# Reading the interface between a minibinder and a cysteine methyltransferase

The binder covers a surface of a cysteine methyltransferase from the Terrabacteria group where helices place small nonpolar side chains among acidic ones, bordered by loops and the N-terminal tail.

Target sequence: MRNTPDFEEAVLEVLDGLPEGEVISYGELAAAAGYRGAARAVGNLLRATVRPAPWWRVIRADGRLAAPDSGRQAKKLREEGVAVEGDRVVLR

Starting minibinder, 92 residues: SEFFRKYKVSRVDQLFFQFVMRYIIKEPNADEPLALMQIDSKEEVKRIAEIGKKYLTEELRRNGLDKKWKIEAELDLEKKVVTIIARRLPPQ

This is the structural model for those sequences.
Amino acid sequence: MRNTPDFEEAVLEVLDGLPEGEVISYGELAAAAGYRGAARAVGNLLRATVRPAPWWRVIRADGRLAAPDSGRQAKKLREEGVAVEGDRVVLR
Amino acid sequence: SEFFRKYKVSRVDQLFFQFVMRYIIKEPNADEPLALMQIDSKEEVKRIAEIGKKYLTEELRRNGLDKKWKIEAELDLEKKVVTIIARRLPPQ
């Protein structure tokens, strides 16, 4: 039995707990998973993981969507009621 | 939640505590679930540890898990780390 969830497990579990219609930055997700300062590693993980995850809810700290799939991300966010203008989440 | 609002807990810390709780529920037979949290300031280490311990203990009770698990929080003020440990209690 594991004593501690590994990086992937922790990140994905935090992300799975995020309510529909909410977003989180890469840095916030890393910190909430216990890996403060690992924003780049979170981005790499989300691009590489084969495990299902609501990846579209993860955005950059300035509110911008992640390239290169920003159009698909925007669509998924709008389906959950998140306002997206151009490549940026708009807080309501 | 009312608890996190009452104690003015940051969103990142709320997500971390909720992740810890969900992990315990999903992994009820784990021997000793452990999660680490890096805190930004030494002053906040003690406060966050006490709040986390209180929240998680109450959530265990609410879920009928308080006879299986005891929450411990360990502090390292130099490293600004709170370690949350869910120790499995002996069968009664």

All structures and binding effects here come from computation rather than experiment. Each mutant is compared with the parent, the best design so far. Target residues are always identified as such; all others belong to the binder.

## 1. Arg11Glu

What happens when Arg11Glu reverses a charge in the binder's second helix?

Prediction: Computed binding goes down sharply. Arg11 forms salt bridges with target Glu22 and Glu28 and a hydrogen bond to the backbone of target Val23. The mutant cannot be placed reliably, plausibly because those acids repel glutamate.

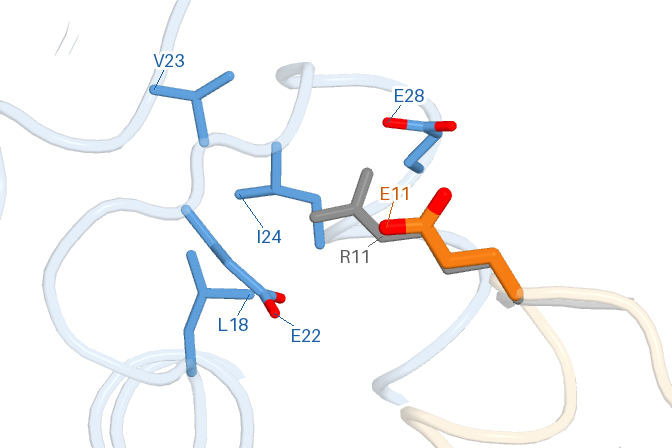
Arg11Glu (old side chain gray, new orange), overlaid on the parent's pose, with target Leu18, Glu22, Val23, Ile24 and Glu28 in blue. In every panel, a dashed line is a polar contact in that particular model; the text goes by what most predictions agree on, which may be fewer bonds.

## 2. Arg22Lys

How does Arg22Lys, which keeps a charge on the same helix, fare?

Prediction: It is deleterious in the model. Arg22 lies against target Glu13 and Gly17, forming a salt bridge with the former. With lysine the binding arrangement is uncertain, suggesting that arginine's broad, flat tip matters beyond its charge.

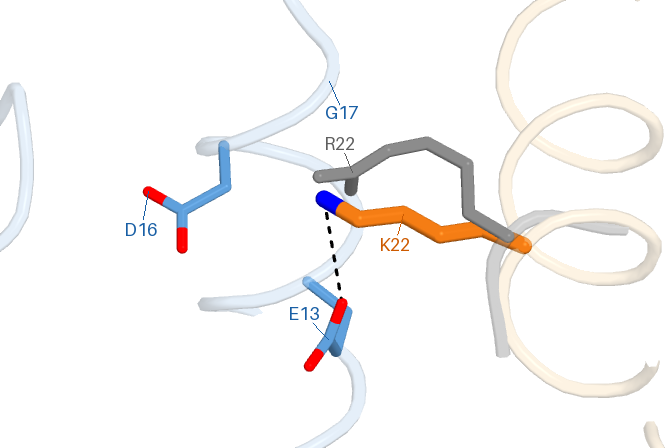
Arg22Lys beside target Glu13, Asp16 and Gly17.

## 3. Glu27Ser/Ile39Leu

What do the loop changes Glu27Ser/Ile39Leu do?

Prediction: Computed binding goes up greatly, and this mutant becomes the parent. Glu27 pairs with target Arg2 but sits near the like charge of target Glu9; Ser27 instead hydrogen-bonds to target Asn3. Leu39 grazes target Arg36, whereas isoleucine has no lasting contact. Tyr23 gains packing against target Asn3 and Thr4, and Asp31 a hydrogen bond to the backbone of target Met1. Reduced repulsion may contribute, though neither change is tested alone.

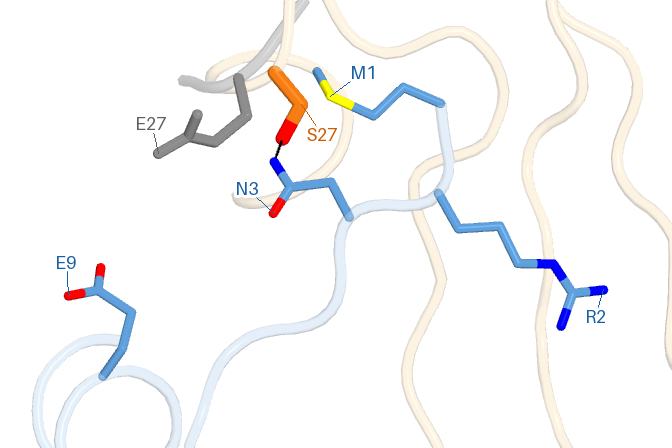
Glu27Ser with target Met1, Arg2, Asn3 and Glu9.

## 4. Asp31Val/Glu32Leu

Suppose Asp31Val/Glu32Leu removes two acids where the binder's first strand begins. What follows?

Prediction: The pair is neutral in the model. Backbone pairing with target Met1 and Asn3 disappears, as does Glu32's salt bridge to target Arg2. Val31 brushes target Asn3 and Thr4, and Leu32's backbone bonds to that threonine. The contacts do not explain why so much loss is tolerated.

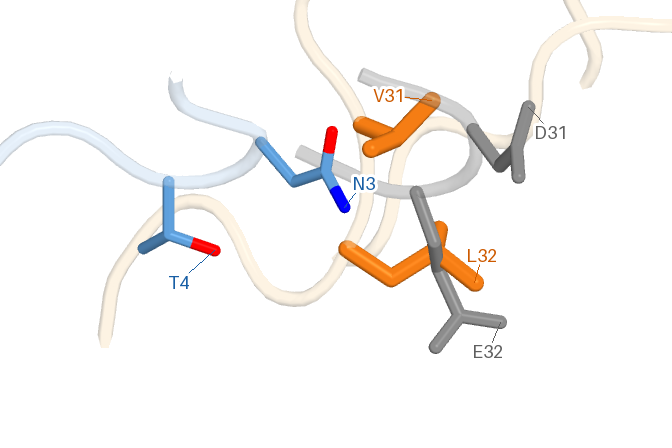
Asp31Val/Glu32Leu near target Asn3 and Thr4, with the parent overlaid on the mutant's pose.

## 5. Tyr23His

What does a smaller ring in the second helix, Tyr23His, do?

Prediction: The mutant is far less likely to bind, by the model. Tyr23 hydrogen-bonds to target Asn3 and rests along target Asn3, Thr4 and Pro5. Histidine keeps only the proline contact, and Arg22 loses its salt bridge. Tyrosine's reach probably helps seat the helix.

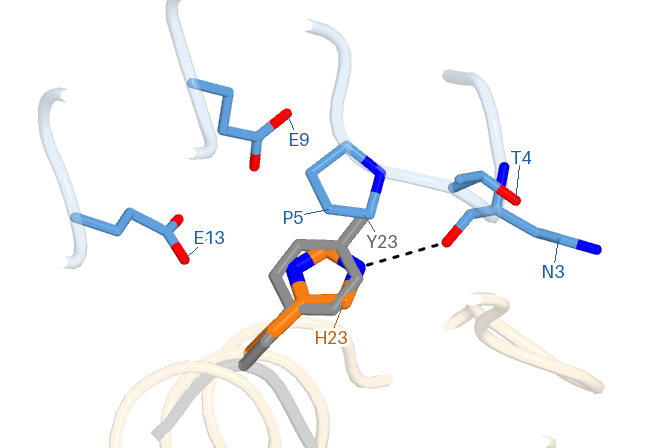
Tyr23His with target Asn3, Thr4, Pro5, Glu9 and Glu13.

## 6. Val12Ala/Lys26Arg

How about Val12Ala/Lys26Arg, toward opposite ends of that helix?

Prediction: Computed binding holds steady. Val12 touches target Glu28, Ala31 and Ala32, while alanine reaches only the last. Arg26 retains lysine's salt bridge to target Glu13. New packing by Arg11 and Leu15 may compensate for the smaller side chain.

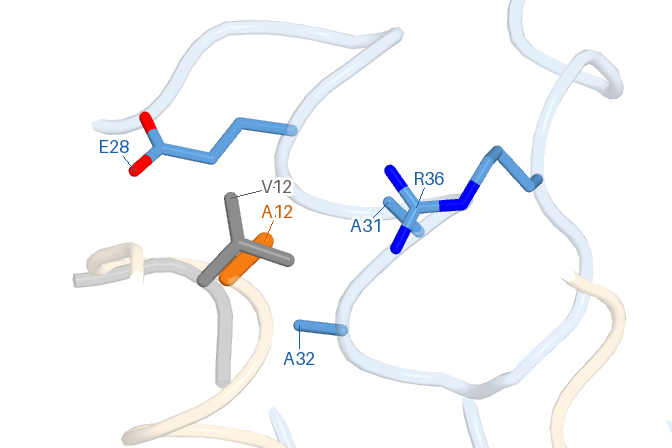
Val12Ala facing target Glu28, Ala31, Ala32 and Arg36.

## 7. Pro33Ile

What comes of Pro33Ile in the first strand?

Prediction: The change is predicted to be beneficial and is carried forward. Either residue only skims target Asn3, but Leu15 gains packing against target Ala32 and Asp40 against target Arg36, while Tyr23 leaves target Thr4. Isoleucine suits strands, so the benefit may arise through the backbone.

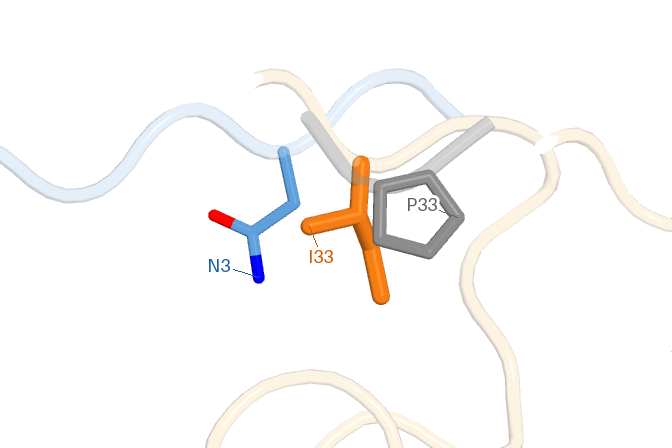
Pro33Ile beside target Asn3.

## 8. Leu15Gln/Phe19Trp

How does the second helix respond to Leu15Gln/Phe19Trp?

Prediction: Computed binding falls steeply. Leu15 covers target Ala32, and Phe19 nestles among target Pro5, Ala10, Glu13 and Val14. No dependable complex emerges for the mutant. Added polarity, added bulk or both could disrupt this largely nonpolar fit.

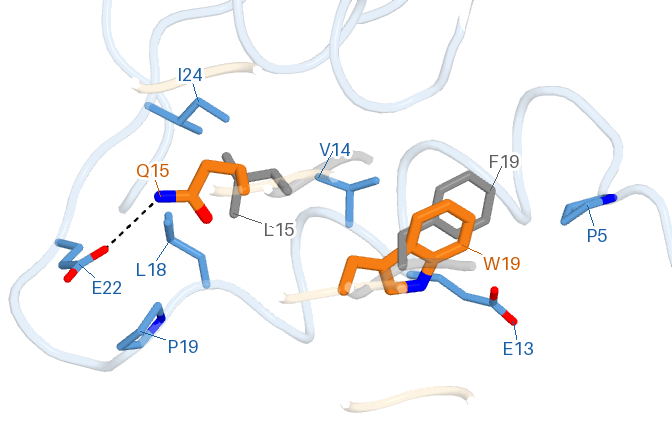
Leu15Gln/Phe19Trp with target Pro5, Glu13, Val14, Leu18, Pro19, Glu22 and Ile24.

## 9. Glu74Lys

What does the charge reversal Glu74Lys do in the second strand?

Prediction: It is predicted to be neutral. Neither side chain makes a persistent contact with the target.

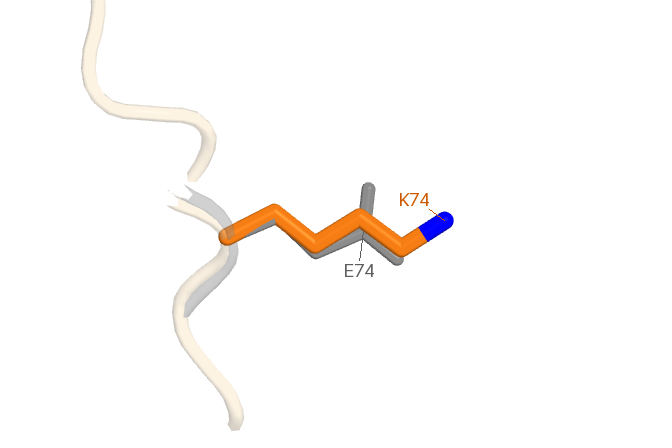
Glu74Lys, with no target residue close enough to show.

## 10. Arg22Tyr/Gln38Tyr

What if Arg22Tyr/Gln38Tyr adds rings to both helix and strand?

Prediction: The pair is strongly deleterious in the model. In the parent, Gln38 pairs backbones with target Gly34 and leans on target Arg36. The mutant's placement is unresolved. Tyrosine cannot reproduce Arg22's salt bridge to target Glu13, but either change could contribute.

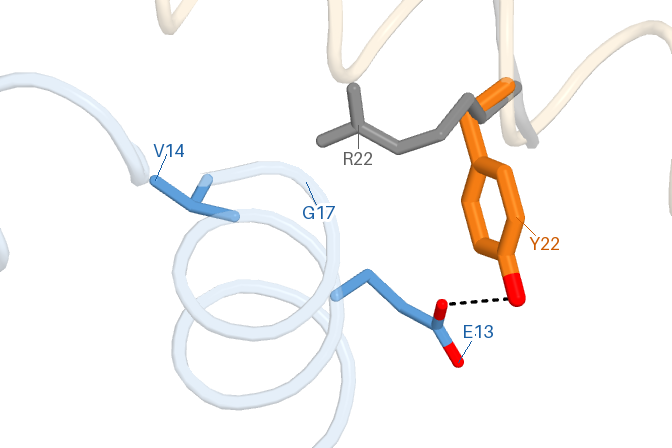
Arg22Tyr near target Glu13, Val14 and Gly17.

## 11. Glu32Asn

What is the effect of a shorter, uncharged strand residue, Glu32Asn?

Prediction: Computed binding goes down. Asn32 touches target Arg2 without glutamate's salt bridge. Backbone pairing with target Asn3 survives, but the binder loses it at target Met1 and Gly34. Since mutant 4 tolerates leucine here, charge alone seems an incomplete explanation.

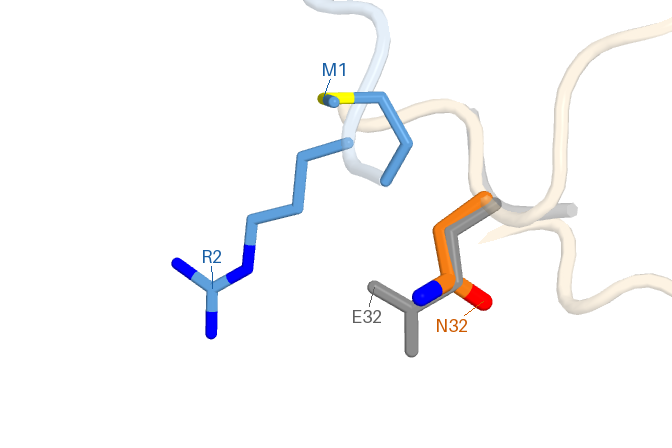
Glu32Asn beside target Met1 and Arg2.

## 12. Arg22His

Where does the helix change Arg22His lead?

Prediction: The model makes binding much less likely. Histidine, shorter and mostly uncharged, scarcely reaches target Glu13, giving up both the salt bridge and contact with target Gly17. This position seems to need arginine's combination of charge, length and shape.

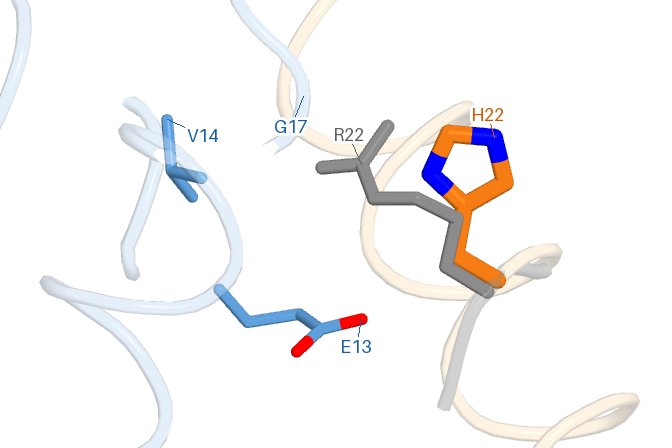
Arg22His with target Glu13, Val14 and Gly17.

## 13. Phe16Tyr/Gln38Asp

What happens when Phe16Tyr/Gln38Asp adds a hydroxyl to the helix and an acid to the strand?

Prediction: The pair is predicted to be deleterious. Position 16 still meets target Ala32, and position 38 still engages target Gly34 and Arg36, so the contacts leave the decline unexplained.

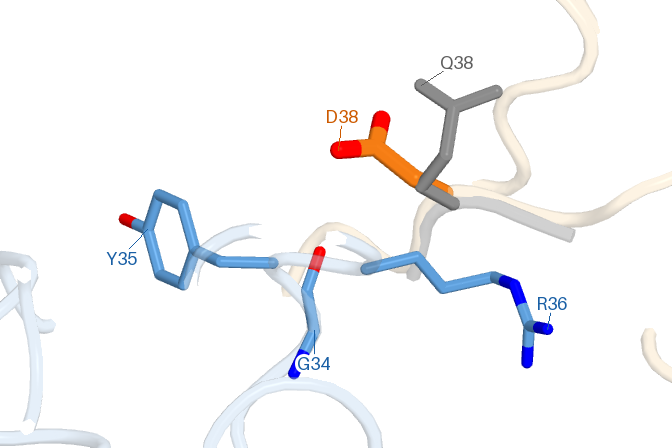
Gln38Asp alongside target Gly34, Tyr35 and Arg36.

## 14. Leu36Pro

How does the first strand take Leu36Pro?

Prediction: Computed binding goes up, giving a new parent. Both residues lightly touch target Thr4, Ala33 and Gly34. The contacts offer no explanation, though proline may hold the backbone in a useful shape.

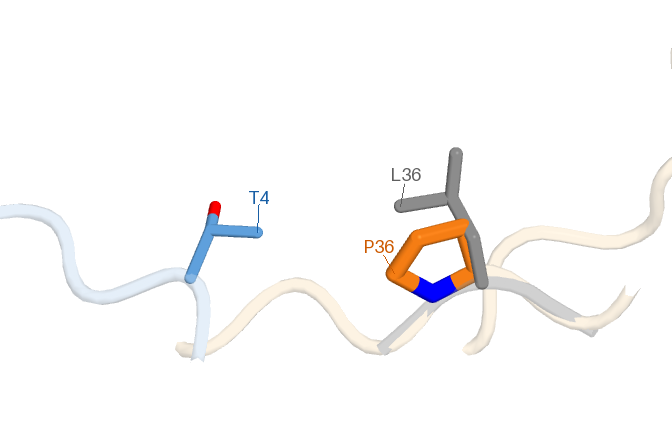
Leu36Pro near target Thr4.

## 15. Asp31Tyr/Pro36Gln

What results from Asp31Tyr/Pro36Gln, in the loop and adjoining strand?

Prediction: This mutant is less likely to bind, by the model. Tyr31 keeps backbone pairing and packing with target Met1 but lacks aspartate's additional hydrogen bond. Gln36 grazes only target Gly34. Although Tyr23 and Ser27 gain contacts with target Asn3, Leu34 and Gln38 lose their backbone bonds to the target, suggesting a shifted strand.

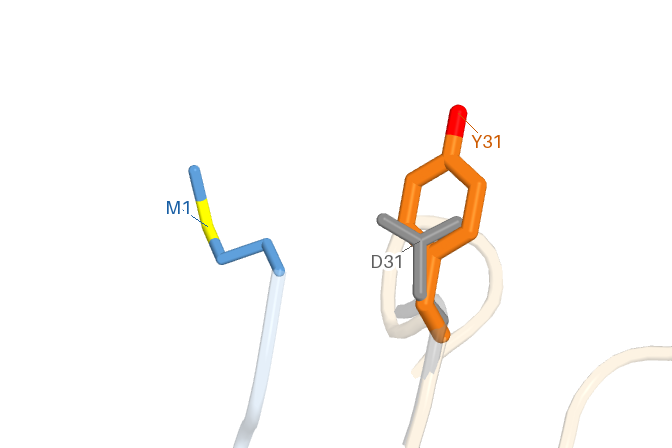
Asp31Tyr beside target Met1.

## 16. Val12Arg/Leu15Val

What if Val12Arg/Leu15Val lengthens one helix side chain and shortens another?

Prediction: Computed binding drops greatly. The parent's Val12 and Leu15 converge on target Ala32; the mutant has no trustworthy docking. Arginine may crowd the site, or valine at 15 may fall short of it.

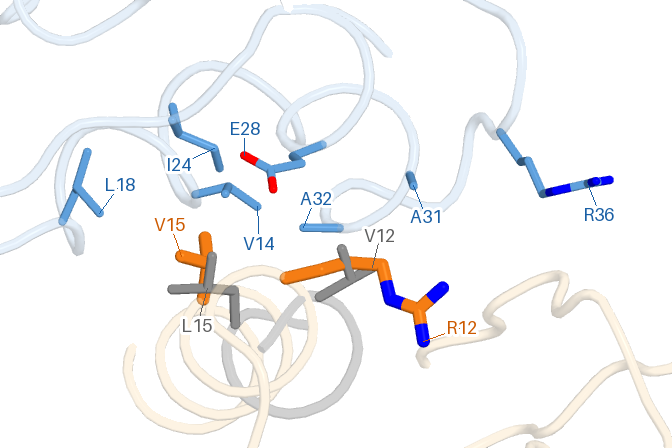
Val12Arg/Leu15Val with target Val14, Leu18, Ile24, Glu28, Ala31, Ala32 and Arg36.

## 17. Glu74Lys

How does Glu74Lys behave in a parent carrying Pro36?

Prediction: Computed binding is essentially unchanged. This strand position still has no stable target partner. Tyr23 gains a hydrogen bond to target Glu9, without evident benefit.

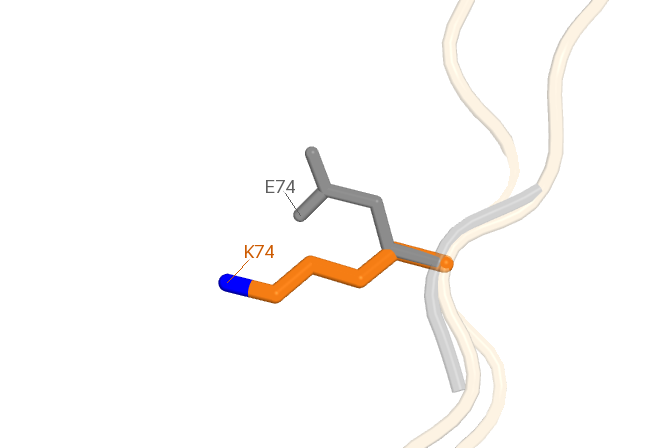
Glu74Lys, with no target residue within drawing range.

## 18. Val12Trp

What does a large helix side chain, Val12Trp, bring?

Prediction: It is predicted to be strongly deleterious. Tryptophan keeps contact with target Glu28 and Ala32 and trades target Ala31 for Ile24. Tyr23 gains contacts with target Glu9, but Arg11 loses its salt bridge to target Glu28. Bulk here probably disturbs the neighboring arginine.

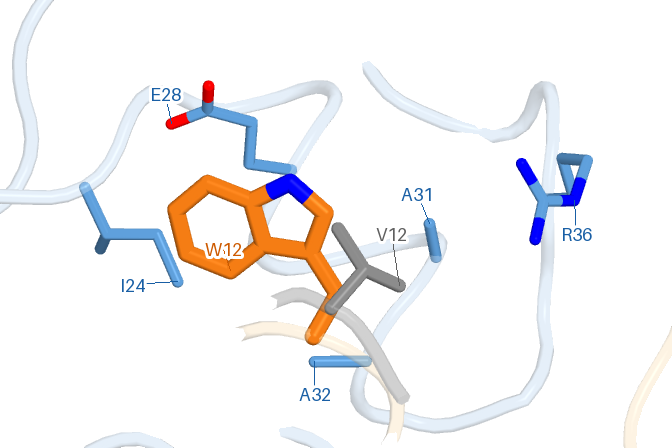
Val12Trp among target Ile24, Glu28, Ala31, Ala32 and Arg36.

## 19. Phe16Trp

What about the same side chain one turn along, Phe16Trp?

Prediction: The change is neutral in the model. Either ring rests on target Ala32, suggesting spare room but little to gain by filling it.

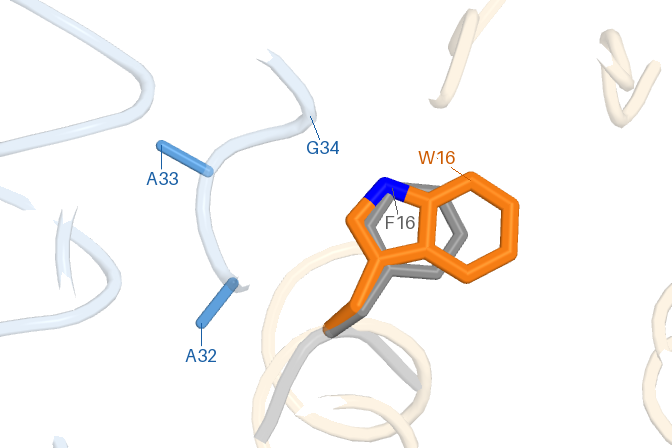
Phe16Trp beside target Ala32, Ala33 and Gly34.

## What this target wants

The best design carries Glu27Ser/Pro33Ile/Leu36Pro/Ile39Leu. It is predicted to bind far better than the start, with a confidently modelled interface.

Final sequence: SEFFRKYKVSRVDQLFFQFVMRYIIKSPNADEILAPMQLDSKEEVKRIAEIGKKYLTEELRRNGLDKKWKIEAELDLEKKVVTIIARRLPPQ

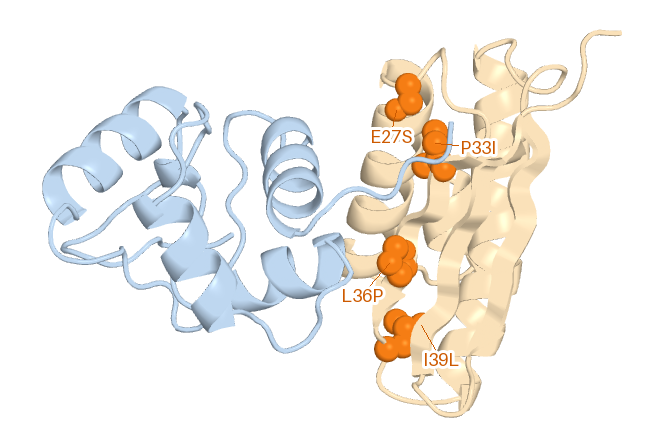
The final complex, with the target pale blue, the binder pale orange and side chains differing from the start as orange spheres.

The predictions favor a helix with arginine at 11, facing target Glu22 and Glu28, and at 22, facing target Glu13, which lysine or arginine at 26 also engages. Nonpolar side chains lie between the arginines: a small one at 12, Leu15 and an aromatic at 16 over target Ala32, and Phe19 against target Pro5, Ala10 and Val14. Tyrosine suits position 23.

Beside the helix, positions 31, 32 and 34 pair backbones with the target's tail and Gln38 with target Gly34, while Asp40 forms a salt bridge with target Arg36. Here the model prefers Ile33, Pro36 and the combination of Ser27 with Leu39.

The predictions argue against an acid at 11, bulk at 12, replacing Arg22, histidine at 23 and asparagine at 32. Leu15Gln/Phe19Trp, Phe16Tyr/Gln38Asp and Asp31Tyr/Pro36Gln are disfavored as pairs, with each change's share unknown.